User: What surface does this minibinder cover on its target, a YjbQ family protein from Archaea?

Target sequence: MRVYVKELSVSTKSRRDLVNITSLVEDAVRESGVSDGIALAFVAHATAALFANEDEPNLRRDYMALFERLVPQDGRYEHNKIDDNGDAHLLSALLKQHYIFPVKGGRLVRGTWQELFLAEFDGPRLRRITVVVMGDGGRS

Starting binder sequence: GHHYSEEEFEEMAEEMMEMAREAIEEFLAERGDDDDEDDEEYFERFMEAFREAVAVHIDQLRRNQ

Predicted starting complex, target first:
């Protein structure tokens, strides 16, 4: 049994942005030497989130349109009495700040179309994502 | 083959949680940088998320026996 911790640094490009981080998490799994176990991706930011779904250009537009319909950027939020990012906090609260993958054969166990996104709601920023990989490897 | 008892699964889960605790505490100590977030709150949120990950792993082991 071994544990590996890696911090990813991801630069986001706009106020709202989607960054496919699947390959970065796969890299962490490879670096860990774990063949069978789990991988956890975790963000501590209250204005960002993680979610897993298909990375397809039209669907990316649909995700962004859904976020705008649910929580418009120009909406009236009580938090904006002290900041300018009430929408970002609400979107982050609707989603998750972690995601879990099984690891098998030194790879993430995921659907063929399943990609992991970092969702930025208050960018552009440098975002930190903690990846923890734990399990068995190397000797089996 | 050999079946794991529920006690053995509990021991595995406890070991995984302890190893993660030690690794995260060391990571936070080495990081040293201030961010917008309290290290204790970060640690608590992380350990809660990791407990979920352990449960997923144990469930998969249980189903495969």
């Amino acid at each position: 049994m071994r544990v590996y911790v890696k911090e990813l640094s991801v630069s986001t490009k706009s106020r709202r942005d989607l960054v496919n981080i699947t390959s970065l998490v796969e890299d962490a799994v490879r670096e860990s030497g774990v063949s069978d176990g789990i991988a956890l991706a975790f963000v501590a930011h209250a204005t960002a989130a993680l979610f897993a779904n298909e990375d397809e250009p039209n669907l990316r537009r649909d995700y962004m349109a859904l976020f705008e319909r649910l929580v418009p950027q120009d909406g009236r939020y009580e938090h904006n009495k002290i900041d300018d990012n009430g929408d970002a906090h609400l979107l982050s609260a609707l989603l998750k700040q972690h995601y879990i993958f099984p690891v098998k054969g030194g790879r993430l166990v995921r659907g063929t179309w399943q990609e992991l996104f970092l969702a930025e709601f208050d960018g552009p920023r440098l975002r930190r994502i903690t990846v923890v990989v734990m399990g068995d490897g190397g000797r089996s | 083959g050999h079946h794991y008892s529920e006690e053995e699964f509990e021991e595995m889960a406890e070991e995984m949680m302890e190893m993660a605790r030690e690794a995260i505490e060391e990571f936070l100590a080495e990081r040293g940088d201030d961010d917008d977030e309290d290290d204790e709150e970060y640690f608590e949120r992380f350990m809660e998320a990791f407990r979920e990950a352990v449960a997923v792993h144990i469930d998969q082991l249980r189903r495969n026996q």

Reply: It covers a face made mostly of strands. The target's Val3, Val5, Ile38, Leu40, Phe42, Ile100, Val132 and Met134 form a hydrophobic patch, accompanied by polar residues such as Glu7, His98 and Thr130. The binder lays two helices across it. All structures and binding outcomes here are predictions from modeled complexes, not measurements. Each variant is compared with the baseline, the best design up to that point.

User: What does Met16 to Ile do in the binder's first helix?

Reply: This variant is expected to be a weaker binder. Met16 rests against the target's Met1 and Met134, and with Ile the modeled placement becomes uncertain. The shorter, branched side chain may not reach those methionines as well.

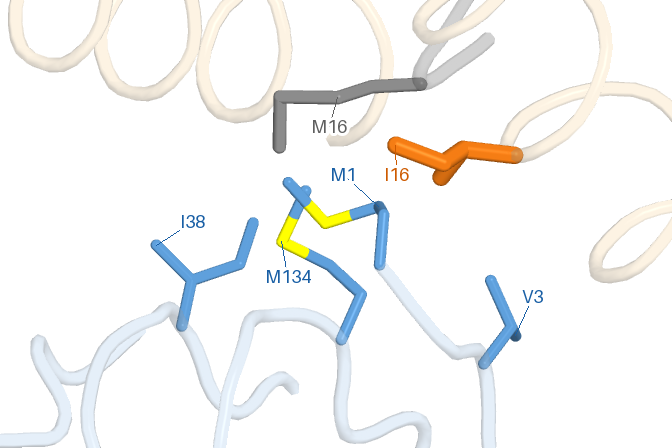
Met16 to Ile near the target's Met1, Val3, Ile38 and Met134, with the old side chain gray, the new one orange and target residues blue. Only one of the repeated predictions is pictured each time, with dashes for its possible hydrogen bonds; the text follows the consensus of the predictions, so the two can differ.

User: And Arg45 to Asn, in the second helix?

Reply: It is predicted to destabilize the complex greatly. Arg45 lies against the target's Phe42, while the Asn variant has no reliable pose. Arginine's long chain and flat charged tip both suit an aromatic ring, and Asn is probably too short to substitute.

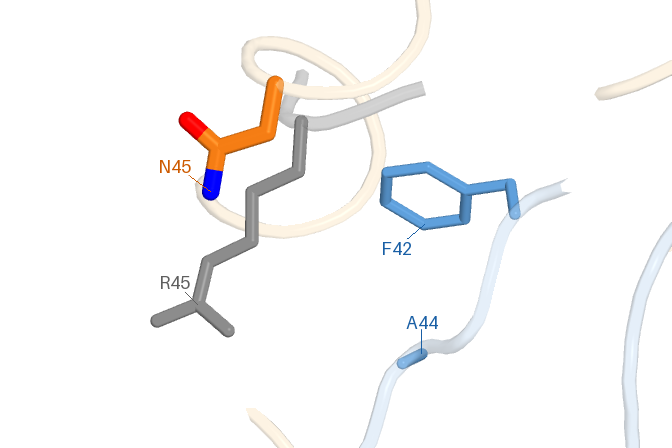
Arg45 to Asn beside the target's Phe42 and Ala44.

User: How does Ala53 to Ile fare in that same helix?

Reply: It comes out far behind in the prediction. Ala53 meets the target's Ile100 with just a methyl group, and the variant cannot be placed with confidence. The helix may sit too close here to admit anything bulky.

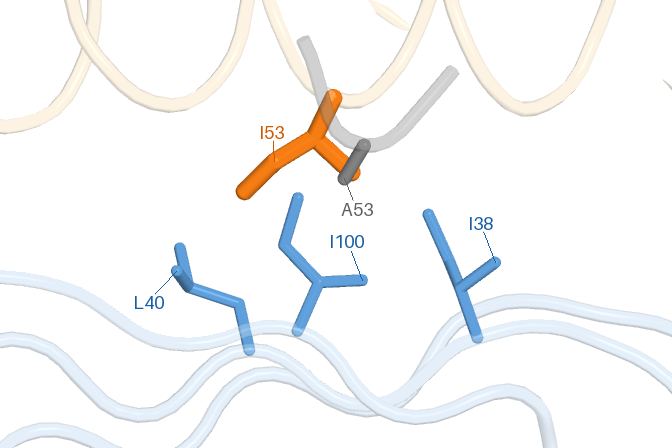
Ala53 to Ile with the target's Ile38, Leu40 and Ile100.

User: What about Ala53 to Leu?

Reply: That is also predicted to be very harmful. Alanine's contact with the target's Ile100 again gives way to an uncertain pose. Leu branches farther from the backbone than Ile and suits helices well, so size looks like the shared problem.

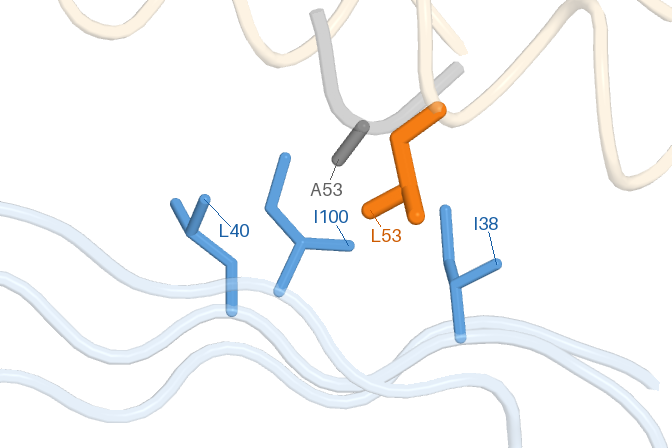
Ala53 to Leu with the target's Ile38, Leu40 and Ile100.

User: Suppose Tyr42 to His and Ala49 to Leu are made together in the second helix?

Reply: The pair is expected to make a much weaker binder. The binder's Tyr42 touches the target's Phe42 and Ala44 and hydrogen bonds to its Thr130, while Ala49 sits against its Leu40 and His98. The variant has no dependable pose. His might fall short of Thr130, or Leu might crowd the interface, but the effects cannot be separated.

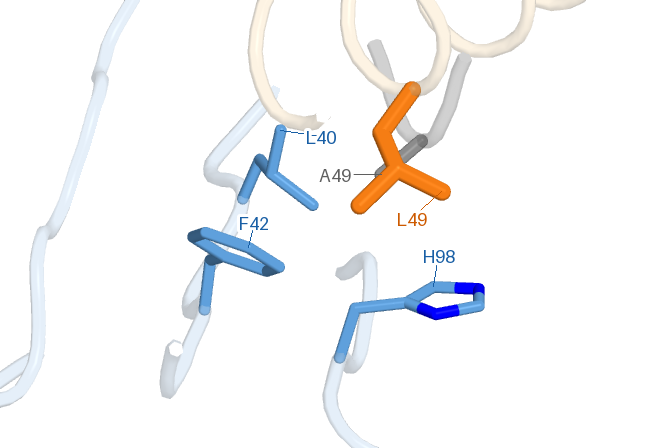
Ala49 to Leu near the target's Leu40, Phe42 and His98.

User: What happens with Tyr42 to Trp alone?

Reply: The prediction puts it far behind, with its placement unresolved. Trp is aromatic but broader, and it lacks the hydroxyl that presumably links Tyr to the target's Thr130. Both ring shape and hydrogen bonding may matter here.

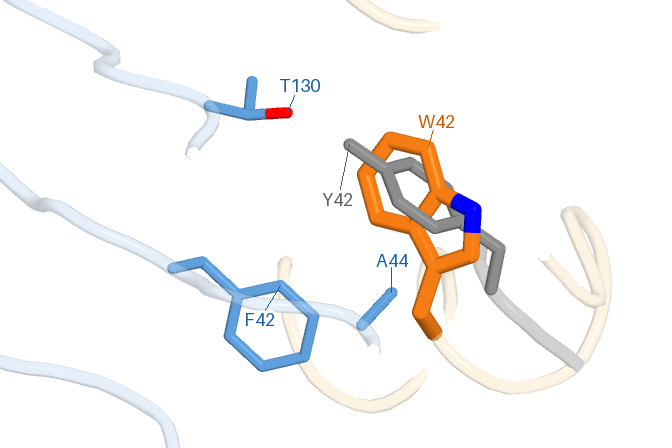
Tyr42 to Trp beside the target's Phe42, Ala44 and Thr130.

User: And Ala49 to Arg?

Reply: This edit is predicted to be strongly destabilizing. Alanine fits against the target's Leu40 and His98, whereas no convincing arrangement emerges with Arg. A long, charged side chain probably finds neither room nor enough water there.

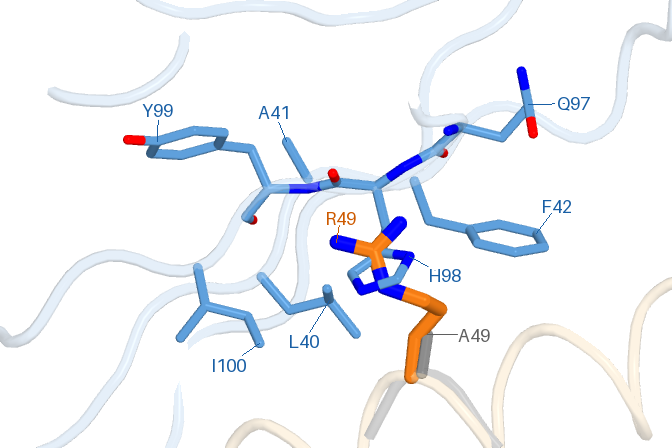
Ala49 to Arg, laid onto the earlier design's pose, among target residues including Leu40, Phe42, His98 and Ile100.

User: How about Phe46 to Leu with Ala53 to Pro, both in the second helix?

Reply: Together they are predicted to be harmful. Phe46 covers the target's Leu40, Phe42 and Val132, Ala53 touches its Ile100, and the variant's contacts are uncertain. Proline lacks the backbone NH needed for helical hydrogen bonding, which makes it a suspect, but the effect of Leu is not isolated.

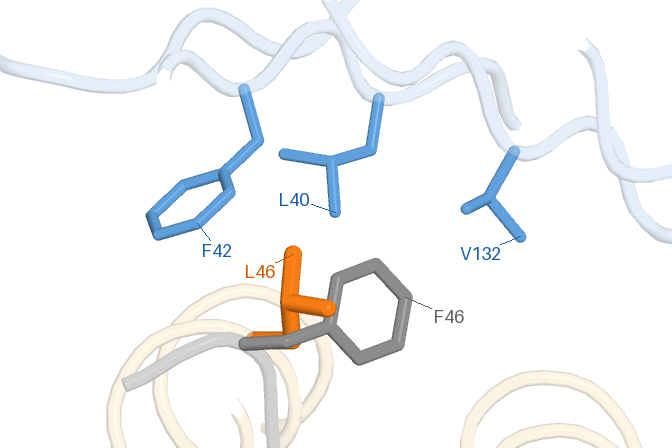
Phe46 to Leu with the target's Leu40, Phe42 and Val132.

User: What does Glu52 to Ile do in that helix?

Reply: A much weaker binder is expected. Glu52 hydrogen bonds to the target's His98 and also leans on its Ile100. Ile could offer hydrophobic contact but cannot form that bond, which may explain why the variant has no clear pose.

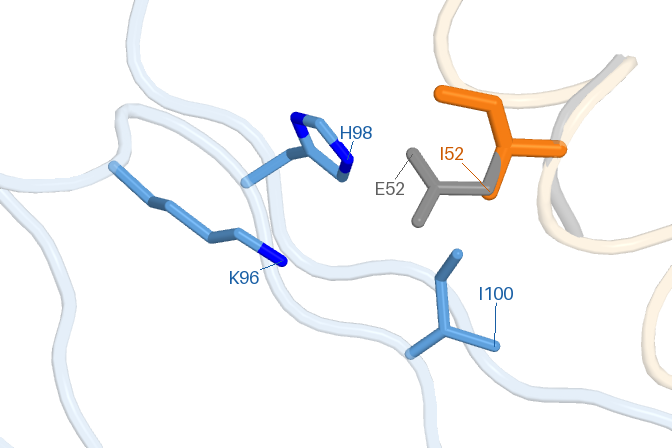
Glu52 to Ile, laid onto the earlier design's pose, near the target's Lys96, His98 and Ile100.

User: And Ala53 to Met?

Reply: It comes out behind in the prediction, though less severely than Ile or Leu. Its placement is also unreliable. Flexible Met may partly bend away from the target's Ile100, yet it still seems too large for alanine's space. The starting design remains the baseline.

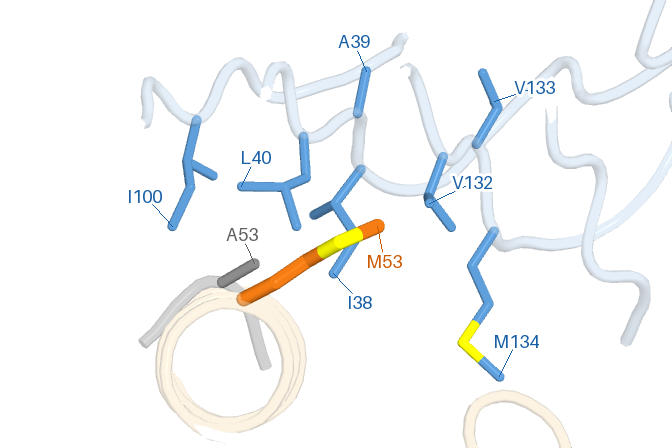
Ala53 to Met among target residues including Ile38, Leu40, Ile100, Val132 and Met134.

User: What about Glu25 to Lys in the first helix, with His57 to Tyr in the second?

Reply: This variant is expected to be a stronger binder, and both edits enter the baseline. Position 25 has no steady contact with the target as either Glu or Lys. His57 touches the target's Gly37 and Ile38, while Tyr keeps only Gly37. Elsewhere, the binder's Ala49 gains the target's Phe42, and its Phe50 trades Ile38 for Val132.

Glycine leaves room for a flat ring, and Lys may ease repulsion within this acidic binder. Either could help, so neither edit gets sole credit.

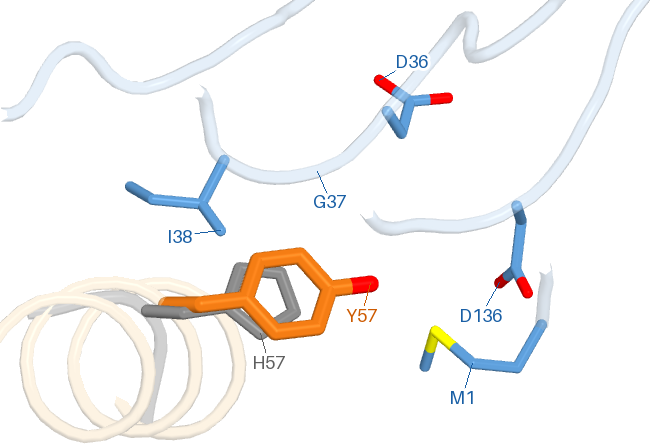
His57 to Tyr near the target's Met1, Asp36, Gly37, Ile38 and Asp136.

User: How does Phe27 to Tyr in the first helix, paired with Glu52 to Ser, compare with that baseline?

Reply: The combination is predicted to destabilize the complex, so neither edit is kept. Tyr27 retains phenylalanine's contacts with the target's Val5 and Glu7 and adds a hydrogen bond to Glu7, but the binder's Arg31 loses its salt bridge to that glutamate. Ser52 gives up the bond to the target's His98 and only grazes Ile100. The target's Ile38 gains contact with Phe50 and Tyr57 but loses the binder's Val56. The lost polar links may outweigh the new one, though either edit could be responsible.

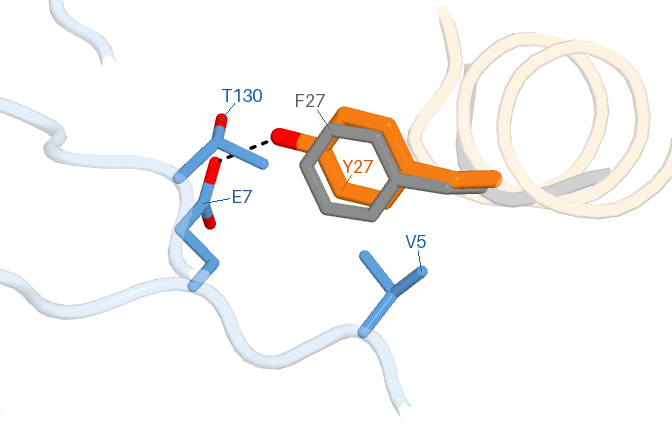
Phe27 to Tyr beside the target's Val5, Glu7 and Thr130.

User: And Ala49 to Pro?

Reply: It is predicted to be very harmful. Ala49 now touches the target's Leu40, Phe42 and His98, and with Pro the pose is in doubt. Proline probably distorts the helix where it closely approaches the target.

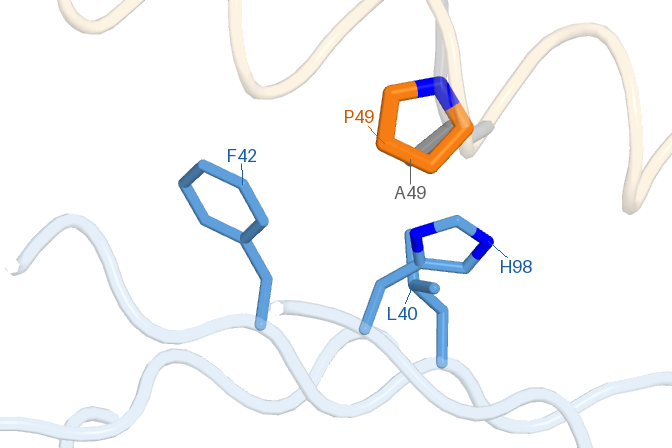
Ala49 to Pro with the target's Leu40, Phe42 and His98.

User: What does Met19 to Glu do in the first helix?

Reply: The variant falls far behind in the prediction. Met19 lies along the target's Met1, Arg2 and Val3, and the Glu version finds no settled position. Although Arg2 might seem a partner for an acid, the site appears to need methionine's nonpolar surface.

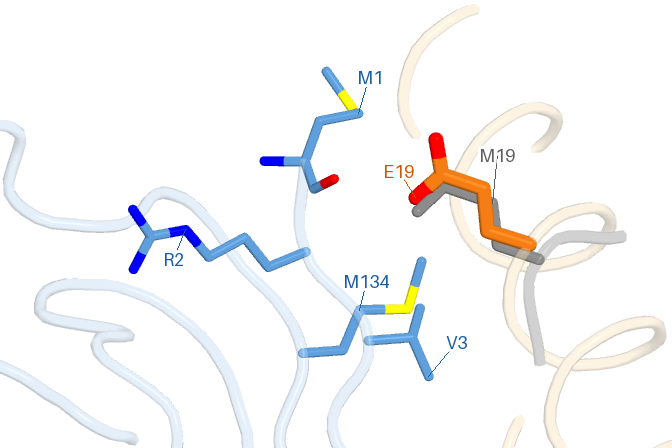
Met19 to Glu near the target's Met1, Arg2, Val3 and Met134.

User: How about Phe46 to Ile?

Reply: This edit is predicted to stabilize the complex, and it joins the baseline. Ile keeps the contact with the target's Phe42, gives up Leu40 and Val132, and picks up Thr130. The binder's Ile24 now reaches Val132, while its Glu37 leaves the target's Ala44. A smaller hydrophobic side chain may let the two helices settle more comfortably onto the strands.

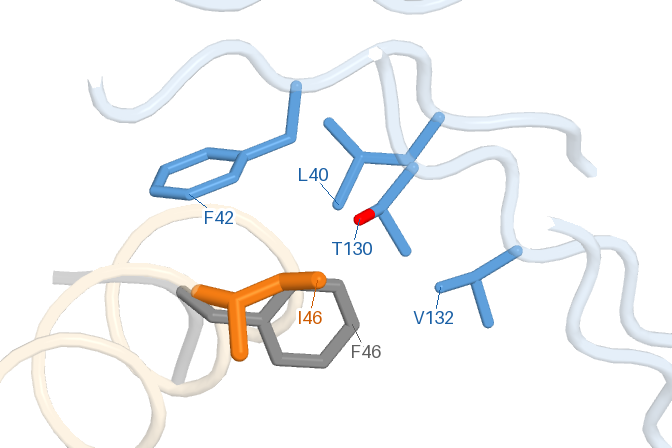
Phe46 to Ile with the target's Leu40, Phe42, Thr130 and Val132.

User: And then Ile46 to Gln?

Reply: That is expected to give a much weaker binder. Ile46 fits against the target's Phe42 and Thr130, while the Gln variant lacks a trustworthy pose. Burying a polar amide among mostly nonpolar neighbors is probably costly, so being smaller than Phe is not enough.

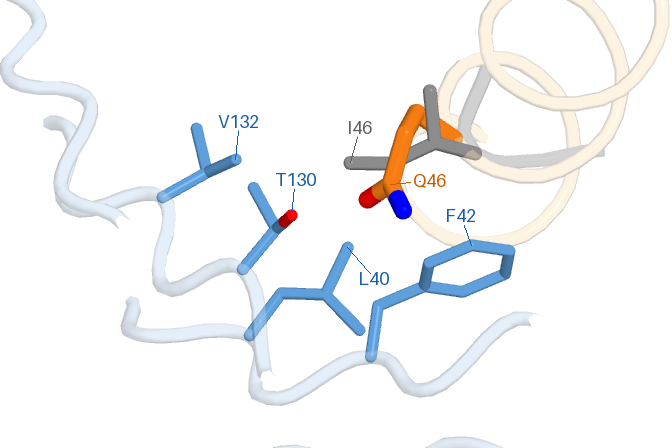
Ile46 to Gln, laid onto the earlier design's pose, near the target's Leu40, Phe42, Thr130 and Val132.

User: What about Phe50 to Met, in the second helix?

Reply: It is predicted to be helpful and is carried forward. Phe50 touches the target's Ile38, Leu40, Val132 and Met134, whereas Met keeps just Leu40 and Val132. The contacts alone do not explain the gain, though a flexible chain may fit with less strain than a rigid ring.

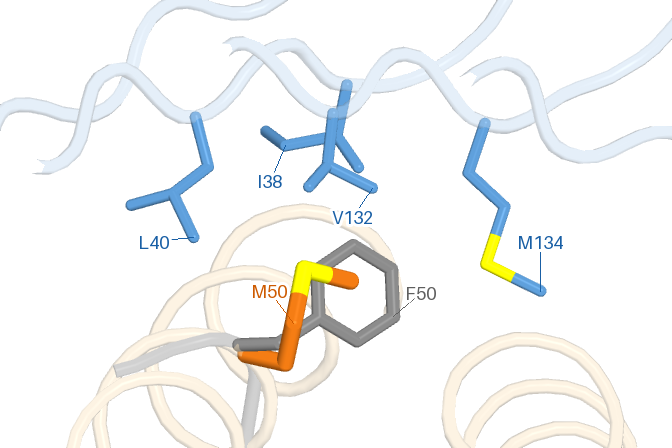
Phe50 to Met with the target's Ile38, Leu40, Val132 and Met134.

User: Which design is best overall?

Reply: The one combining Glu25 to Lys, His57 to Tyr, Phe46 to Ile and Phe50 to Met. It comes out far ahead of the start in the prediction, with a confidently modeled interface.

Final binder sequence: GHHYSEEEFEEMAEEMMEMAREAIKEFLAERGDDDDEDDEEYFERIMEAMREAVAVYIDQLRRNQ

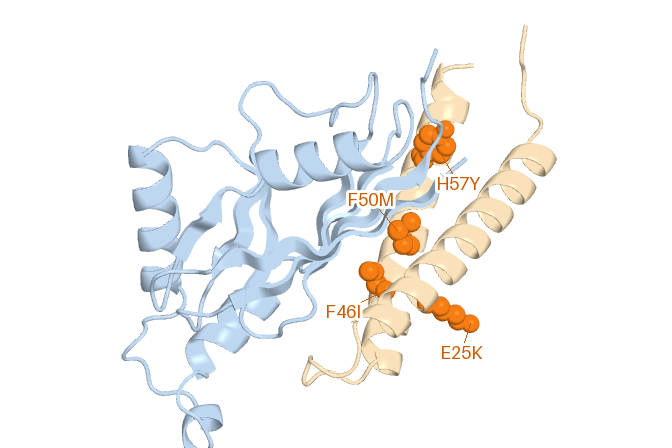
The whole final complex, with the target pale blue, the binder pale orange and side chains that differ from the start as orange spheres.

User: So what does this target want from a binder?

Reply: The predictions favor nonpolar side chains that fit its strands without crowding them. On the binder, that means Met16 and Met19 over the target's Met1 and Met134, Ile46 against its Phe42, and Met50 over its Leu40 and Val132. Ile and Met at 46 and 50 are preferred to Phe, while Ala remains the choice at 49 and 53. Tyr57 and Lys25 are supported only as a pair.

Around that core, the predictions favor keeping the binder's Tyr42 bonded to the target's Thr130, Glu52 bonded to His98, and Arg45 along Phe42. Phe27 and Arg31 meet the target's Glu7, though neither is varied alone. The changes to avoid are bulk at 49 or 53, proline within the second helix, polar replacements at 19 or 46, and edits that shorten Arg45 or remove the hydrogen bonds at 42 and 52.